# Redesigning a minibinder for a Pseudonocardia ANTAR domain-containing protein

Our target was an ANTAR domain-containing protein from Pseudonocardia.

Target sequence: MDDHDDRLRLGLREILDNAVRDVPGADGAVVTVLRDDAVTTGRPRLERLVGGWACDEGPCVDAMLARRTTTILLDDVETEAAERWPDYAGTAGRSGVRSVLSFVMAPPGAAPAAVSFHAGRSGVLGDPSRTVGMVFVLQAAVALYGGQQVGRLIEILGTRDVIGQATGILMERFGLDDEQAYAMLVSSAQDTDTSLLDIATWLTGQGKPPLS

Starting binder: MIEATKRYLKRKAKKLKKQIKRTEKKLKKAKDAGDDELADALSKMNAFLVWLYDVVKENLKELD

Co-folded model of the target and the binder:
Amino acid sequence: MDDHDDRLRLGLREILDNAVRDVPGADGAVVTVLRDDAVTTGRPRLERLVGGWACDEGPCVDAMLARRTTTILLDDVETEAAERWPDYAGTAGRSGVRSVLSFVMAPPGAAPAAVSFHAGRSGVLGDPSRTVGMVFVLQAAVALYGGQQVGRLIEILGTRDVIGQATGILMERFGLDDEQAYAMLVSSAQDTDTSLLDIATWLTGQGKPPLS
Amino acid sequence: MIEATKRYLKRKAKKLKKQIKRTEKKLKKAKDAGDDELADALSKMNAFLVWLYDVVKENLKELD
């Protein structure tokens, strides 16, 4: 069940709907993530999480491959991109995209992504678009990357709470000090071929005994 | 409206900087205690916050 992915996509869609309404000049927006396996085409692919137009080639993909966090403004895709990214320029033209403002994100240890705004007219995305767009990009970055970091901390702290409770039970029940109680818990996990967390969960009454 | 939006972004950058300082304190405590698992998680959280702060600052420089 991919409830987490569905909620991420829903949150990003809400952010993008608001952004398109408020960002001057924008006709649409997209959130993409770099996909490493471009085996079929021999080119990298952007996975489109939310929104309309994306292309597997272009200045955005080049920045993602270089892991460069940057903002890209193309006032006119046809004239600015045709020589270096002809497939990108062609695809943009067929989709009615004439100008692009992309916020490429390459945070350490995470897959690169971009929030890109596009318009059907050249020259309509500029400094006001960047200013207002940044507000929504910040929200998208937190949605894309913030949950991973918080979830890791919650997992670590939750695991310790259970292990600490189990250690305390052993200290009280058997008259052990901290090191002795922890060693007993580790020995029990080894003897039953179960994880330390499972033994601690059982001792605190939050799960089944590890031996069945 | 644009100037109000810039003030909002500057305010967010200041809040991020404060959060970075707090996270760095927790990271130092985790390292001093030899708590490698927590220190690793806090280090990654701090790297994300620093990155986000830099994104906001660089885009503000482009506008000012």
């Amino acid at each position: 069940m991919d409830d987490h992915d569905d909620r991420l996509r829903l949150g990003l869609r809400e952010i993008l709907d608001n952004a398109v309404r408020d960002v001057p000049g924008a006709d649409g927006a997209v959130v993409t993530v770099l996909r490493d396996d471009a085996v079929t085409t021999g080119r990298p692919r952007l996975e489109r999480l939310v929104g309309g137009w994306a292309c597997d080639e272009g200045p955005c993909v080049d920045a993602m491959l270089a892991r460069r966090t940057t903002t890209i403004l193309l006032d006119d895709v046809e004239t600015e991109a045709a020589e270096r990214w002809p497939d990108y320029a062609g695809t943009a033209g067929r989709s009615g995209v004439r100008s692009v403002l992309s916020f490429v994100m390459a945070p350490p240890g995470a897959a690169p992504a971009a929030v890109s705004f596009h318009a059907g007219r050249s020259g309509v995305l500029g400094d006001p678009s960047r200013t207002v767009g940044m507000v929504f990009v910040l929200q998208a970055a937190v949605a894309l990357y913030g949950g991973q970091q918080v979830g890791r901390l919650i997992e670590i702290l939750g695991t310790r709470d259970v292990i600490g409770q189990a250690t305390g039970i052993l200290m009280e029940r058997f008259g052990l000090d901290d090191e002795q109680a922890y060693a007993m818990l580790v020995s029990s996990a080894q003897d039953t071929d179960t994880s330390l967390l499972d033994i601690a969960t059982w001792l605190t009454g939050q799960g089944k005994p590890p031996l069945s | 409206m644009i100037e109000a939006t810039k003030r909002y972004l500057k305010r967010k950058a200041k809040k991020l900087k404060k959060q970075i300082k707090r996270t760095e304190k927790k990271l130092k405590k985790a390292k001093d205690a030899g708590d490698d698992e927590l220190a690793d998680a806090l280090s990654k959280m701090n790297a994300f916050l620093v990155w986000l702060y830099d994104v906001v600052k660089e885009n503000l420089k482009e506008l000012d």

Every structure and binding outcome here was predicted by computation, and none came from an assay.

## Round 1: K12A/M45L/V56A

The predicted affinity of K12A/M45L/V56A came out behind that of the parent, our starting design. On the binder's second helix, Met45 had rested against target Gln149 and Val150, and leucine traded Val150 for Leu153. Nearby, Ala56 still reached target Leu138, while Ala12, on the first helix, gave up lysine's faint touch there. Smaller side chains may have covered that leucine less well.

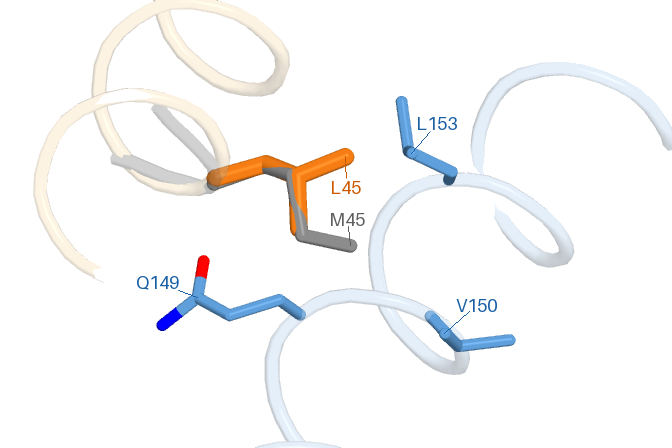
M45L beside target Gln149, Val150 and Leu153, with the old side chain gray, the new one orange and target residues blue. Only one of the repeated predictions is pictured each time, with dashes for its possible hydrogen bonds; the text counts only contacts that most of the models share.

## Round 2: Y8R/L38P/A47P

We examined binding for Y8R/L38P/A47P, and the result was a large predicted loss. No reliable bound arrangement emerged, so we had only chemistry to go on. Arginine put a charge where binder Tyr8 had met the hydrophobic target Val135. Both prolines fell in the second helix, which they probably disrupted, since proline cannot donate a backbone hydrogen bond.

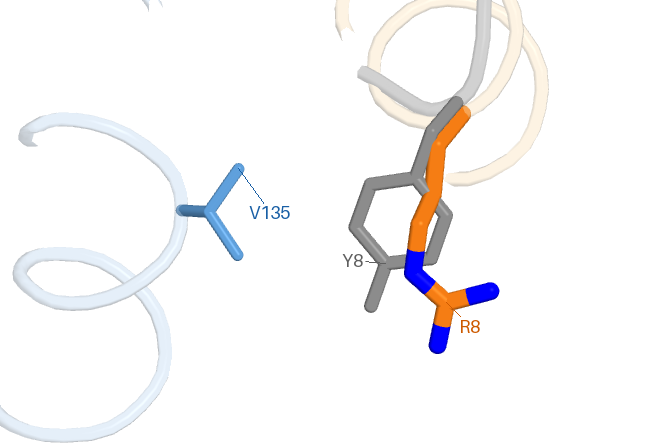
Y8R near target Val135, with the variant laid onto the parent's pose.

## Round 3: D35T/E37Y/L42F

When we introduced D35T/E37Y/L42F, we saw looser predicted binding. Asp35, in the binder's loop, had formed a salt bridge with target Arg160, which neutral threonine could not replace. Early in the second helix, Glu37 and Leu42 had leaned on target Ile156 and Leu153, respectively. Neither aromatic replacement found a lasting partner.

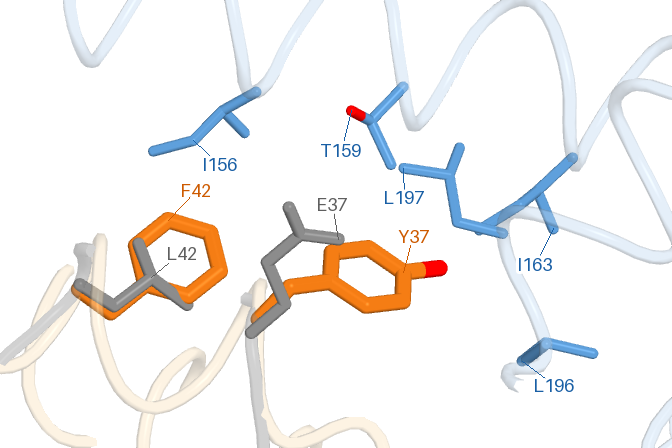
E37Y and L42F with target Ile156, Thr159, Ile163, Leu196 and Leu197, the old binder laid onto the new pose.

## Round 4: E37Y/K44Q/E62Y

In computed affinity, E37Y/K44Q/E62Y trailed the parent. All three replacements lay on the second helix. Gln44 gained a hydrogen bond to target Arg152, which lysine had only grazed, and Tyr62 lay against target Arg130 as glutamate had. But Tyr37 hardly reached target Ile156, and binder Ile2 lost target Thr131. Notice that a new hydrogen bond did not guarantee a better design.

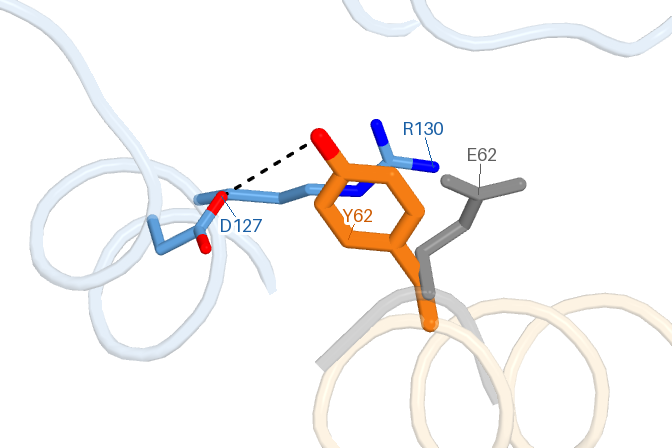
E62Y beside target Asp127 and Arg130.

## Round 5: R22K/M45L/L49Y

For R22K/M45L/L49Y, the binding prediction was roughly parity with the parent. Binder positions 22 and 49, on the first and second helices, had no stable target contact before or after. Leu45 kept target Gln149 but let go of Val150. Leucine thus seemed tolerable here, suggesting that the alanines had contributed to the loss in round 1.

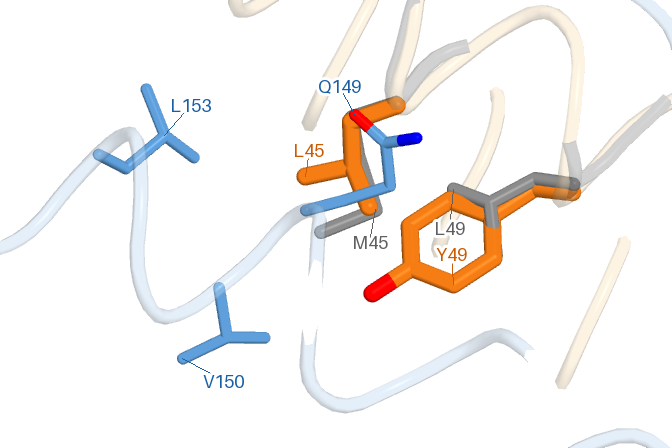
M45L and L49Y with target Gln149, Val150 and Leu153.

## Round 6: A47F/N59T/L63N

With A47F/N59T/L63N, modelled binding became much looser. Near the binder's C-terminus, Asn59 had hydrogen-bonded to target Thr71 and Arg130; the shorter threonine kept only the contact with Met134. Asn63 swapped leucine's packing across target Asp127, Arg130 and Thr131 for a hydrogen bond to Thr131. Midway along the helix, Phe47 settled on target Pro108, but binder Trp51 lost that same proline, perhaps through crowding.

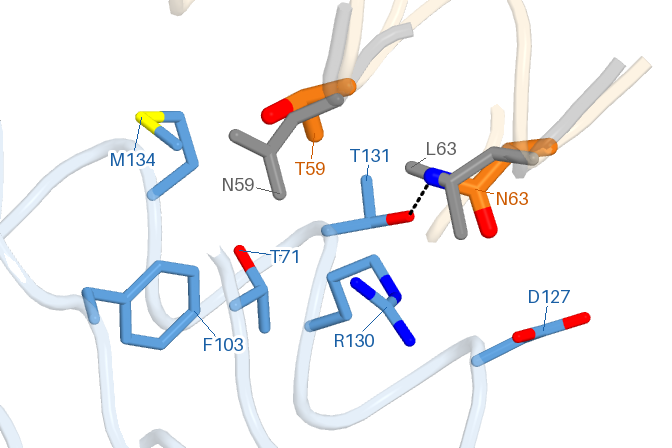
N59T and L63N among target Thr71, Phe103, Asp127, Arg130, Thr131 and Met134.

## Round 7: Y8W/K29E/K44G

The predicted affinity of Y8W/K29E/K44G came out ahead of the parent's. Where binder Tyr8 had covered target Val135, tryptophan's larger ring also reached Leu138, a plausible source of the gain. Position 29, on the first helix, stayed clear of the target. Gly44 only brushed target Gln149, but its neighbor Met45 gained a backbone hydrogen bond to that residue, possibly because there was now more room. This variant became the parent.

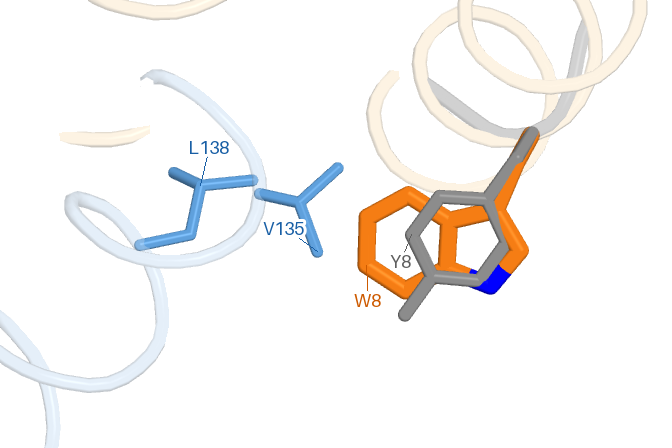
Y8W beside target Val135 and Leu138.

## Round 8: I2L/K6E/W8F

Turning to I2L/K6E/W8F, we found a loss in predicted binding. All three sat early in the first helix. Leu2 preserved the contacts with target Pro128 and Thr131, and position 6 remained marginal. Phe8 held target Val135 but no longer reached Leu138, consistent with ring size mattering here. On the other helix, binder Leu63 also came away from the target.

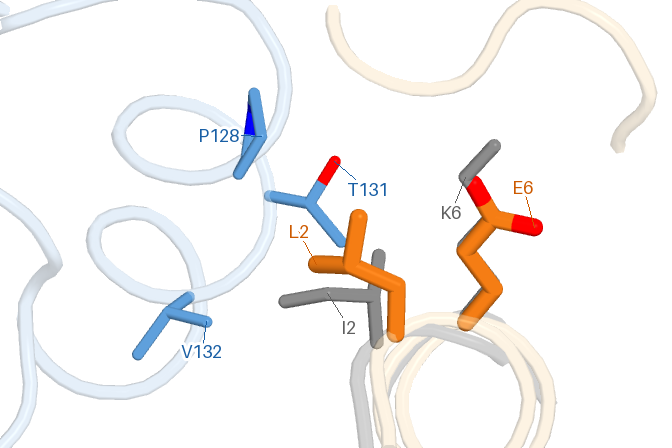
I2L and K6E with target Pro128, Thr131 and Val132.

## Round 9: E37D/L42Y/F48H

Introducing E37D/L42Y/F48H gave far looser computed binding. Phe48, in the middle of the binder's second helix, had spread across target Tyr145, Gly146 and Gln149. The smaller, more polar histidine retained only Tyr145, probably a poorer cover for that surface. Tyr42 kept target Leu153, while Asp37 only skimmed Ile156. Farther away, binder Asn59 lost its hydrogen bond to target Thr71.

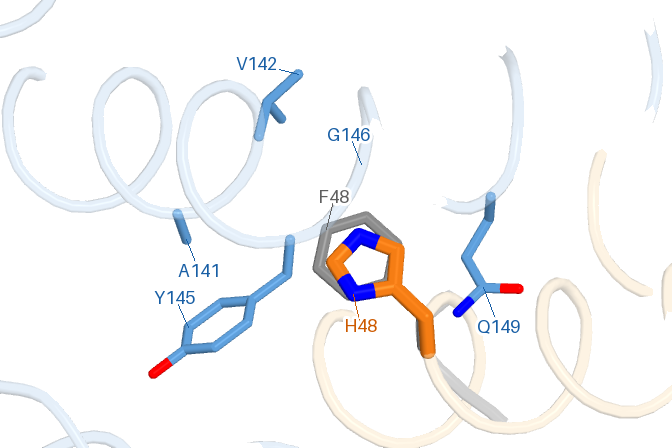
F48H with target Ala141, Val142, Tyr145, Gly146 and Gln149.

## Round 10: E37Y/L42Q/E62Y

The expected affinity of E37Y/L42Q/E62Y fell well behind the parent's. Gln42 still met target Leu153, but now offered a polar amide to a hydrocarbon side chain. Tyr37 made only glancing contacts, and Tyr62 moved closer to target Arg130. Meanwhile binder Leu63 lost target Asp127 and Arg130, and Asn59 again lost Thr71, suggesting a less well seated helix end.

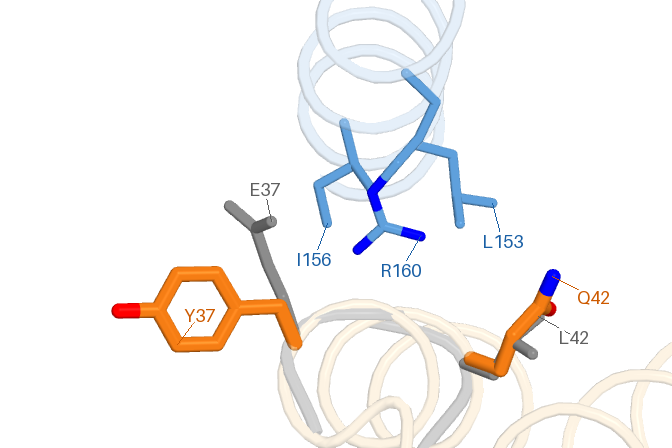
E37Y and L42Q beside target Leu153, Ile156 and Arg160.

## Round 11: E37F/A47E/V55L

We examined E37F/A47E/V55L, and the result was a predicted gain in binding. The replaced residues, all on the second helix, explained little themselves: Phe37 loosened the contact with target Ile156, Glu47 grazed Pro108 as alanine had, and Leu55 met Met134 as valine had.

The new contacts appeared elsewhere. Binder Lys12 hydrogen-bonded to target Gln206, Arg22 formed a salt bridge with target Asp198, and Met45 reached target Leu203 while leaving Leu153. We could not assign the gain to one replacement, and all three went forward in the new parent.

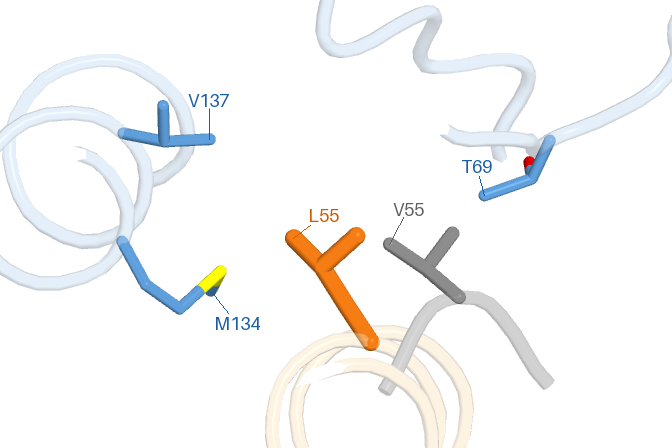
V55L with target Thr69, Met134 and Val137.

## Round 12: R22E/K25R/N59H

When we introduced R22E/K25R/N59H, predicted binding loosened sharply. Reversing the charge at binder position 22 broke the salt bridge and would be expected to repel target Asp198. Position 25, on the same helix, stayed out of contact. His59 hydrogen-bonded to the backbone of target Arg130 but gave up asparagine's bond to Thr71 and its packing on Phe103. Binder Lys12 also lost target Leu138 and Gln206.

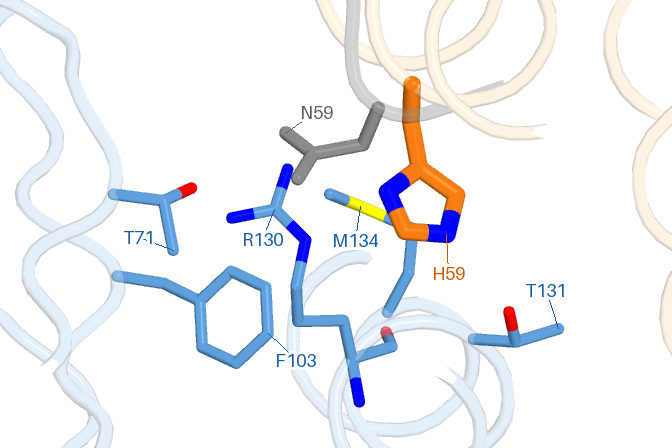
N59H among target Thr71, Phe103, Arg130, Thr131 and Met134.

## Round 13: L16F/W51M/V56I

In modelled affinity, L16F/W51M/V56I came out far behind the parent, and the binder took a different pose. Trp51, on the second helix, had hydrogen-bonded to target Thr69 and nestled among Met105, Pro107, Pro108, Ala141 and Tyr145. Methionine, with neither the broad ring nor its NH, ended up by target Arg173, Phe174 and Leu203. Ile56 left target Leu138 for Trp202, which Phe16, on the first helix, also contacted. We could infer that the tryptophan had helped fix the pose.

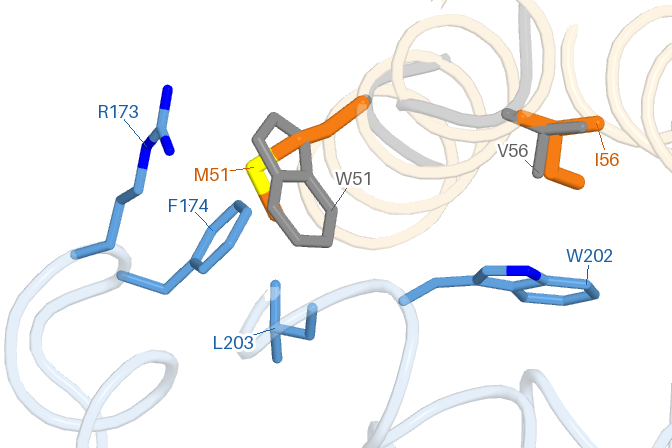
W51M and V56I with target Arg173, Phe174, Trp202 and Leu203, the old binder laid onto the new pose.

## Round 14: K26T/N59V/E62Q

For K26T/N59V/E62Q, the computed result was a large loss of binding. Val59 stayed on target Met134, but its side chain could form no hydrogen bonds. Neutral Gln62 gave up the salt bridge that glutamate made with target Arg130 in this parent, and Thr26, on the first helix, lost target Ser195. Like threonine and histidine before it, valine failed to link target Thr71 and Arg130, a job that seemed to suit asparagine's amide.

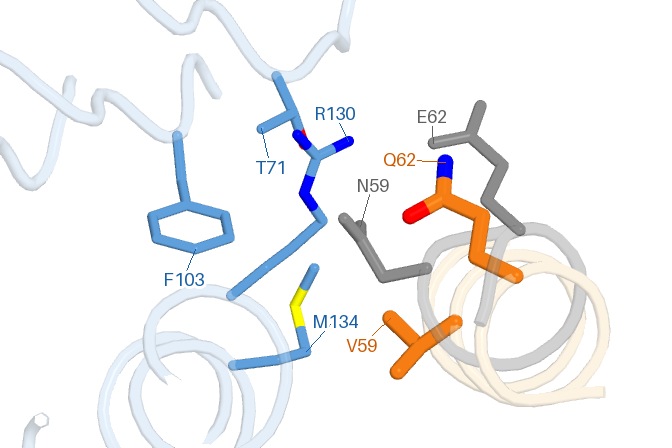
N59V and E62Q with target Thr71, Phe103, Arg130 and Met134.

## Round 15: K6Y/L16W/E62Q

With K6Y/L16W/E62Q, we saw much looser predicted binding and a shifted pose. Binder Leu16 had rested on target Trp202, whereas tryptophan went to Val142. Tyr6 found no stable partner, and Gln62 again lost the salt bridge. Binder Ile2 slid from target Pro128 and Thr131 to Val132 and Val135. Both aromatics tried at position 16 had now accompanied a moved binder, hinting at limited room there.

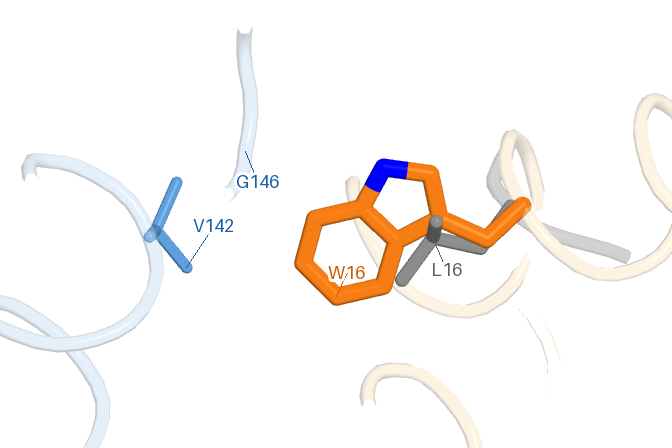
L16W with target Val142 and Gly146, the old binder laid onto the new pose.

## Round 16: D40A/F48M/E62R

The predicted affinity of D40A/F48M/E62R came out behind the parent's, and the pose shifted. Ala40 removed the second helix's salt bridge to target Arg152. Arg62 put a positive charge where glutamate had paired with target Arg130, and it made no lasting contact. Met48 kept target Tyr145 but lost Gly146, Gln149 and Leu203; like histidine, it covered less than phenylalanine had.

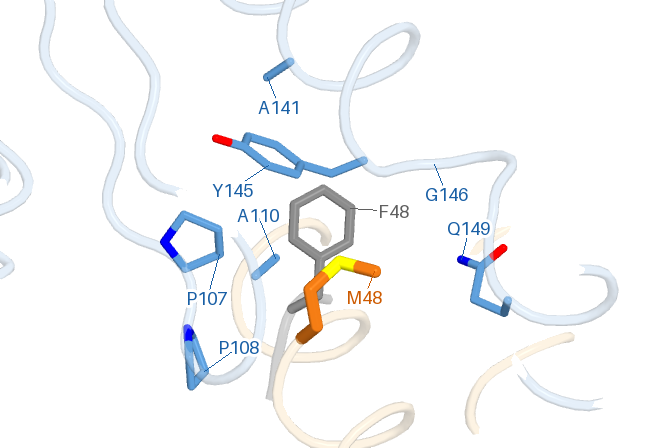
F48M with target Pro107, Pro108, Ala110, Ala141, Tyr145, Gly146 and Gln149.

## What the predictions favored

The best design came from round 11 and carried Y8W/K29E/E37F/K44G/A47E/V55L. It was predicted to bind better than the starting design, with a confidently modelled interface.

Final binder: MIEATKRWLKRKAKKLKKQIKRTEKKLKEAKDAGDDFLADALSGMNEFLVWLYDLVKENLKELD

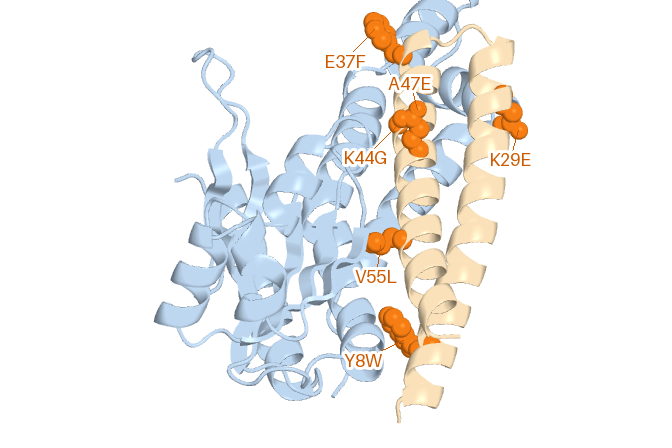
The final complex, with the target pale blue, the binder pale orange and side chains that differ from the start as orange spheres.

Because replacements always came in groups, our lessons about single positions remained inferences. The predictions favored a large aromatic at binder position 8 over target Val135 and Leu138, phenylalanine at 48 across target Tyr145 to Gln149, and tryptophan at 51 between target Thr69, Pro108 and Ala141. Around these, they favored aliphatic side chains: binder Leu16 on target Trp202, Leu55 on Met134, Val56 on Leu138 and Leu63 by Thr131.

Among polar contacts, they favored binder Asn59 linking target Thr71 and Arg130. They also favored matched charges, with binder Asp35, Asp40 and Glu62 facing target Arg160, Arg152 and Arg130, and binder Arg22 facing target Asp198.

They went against prolines in the second helix, aromatics at binder position 16, smaller side chains at 8, 48 or 51, replacing Leu42 or Asn59, and neutralizing or reversing those paired charges.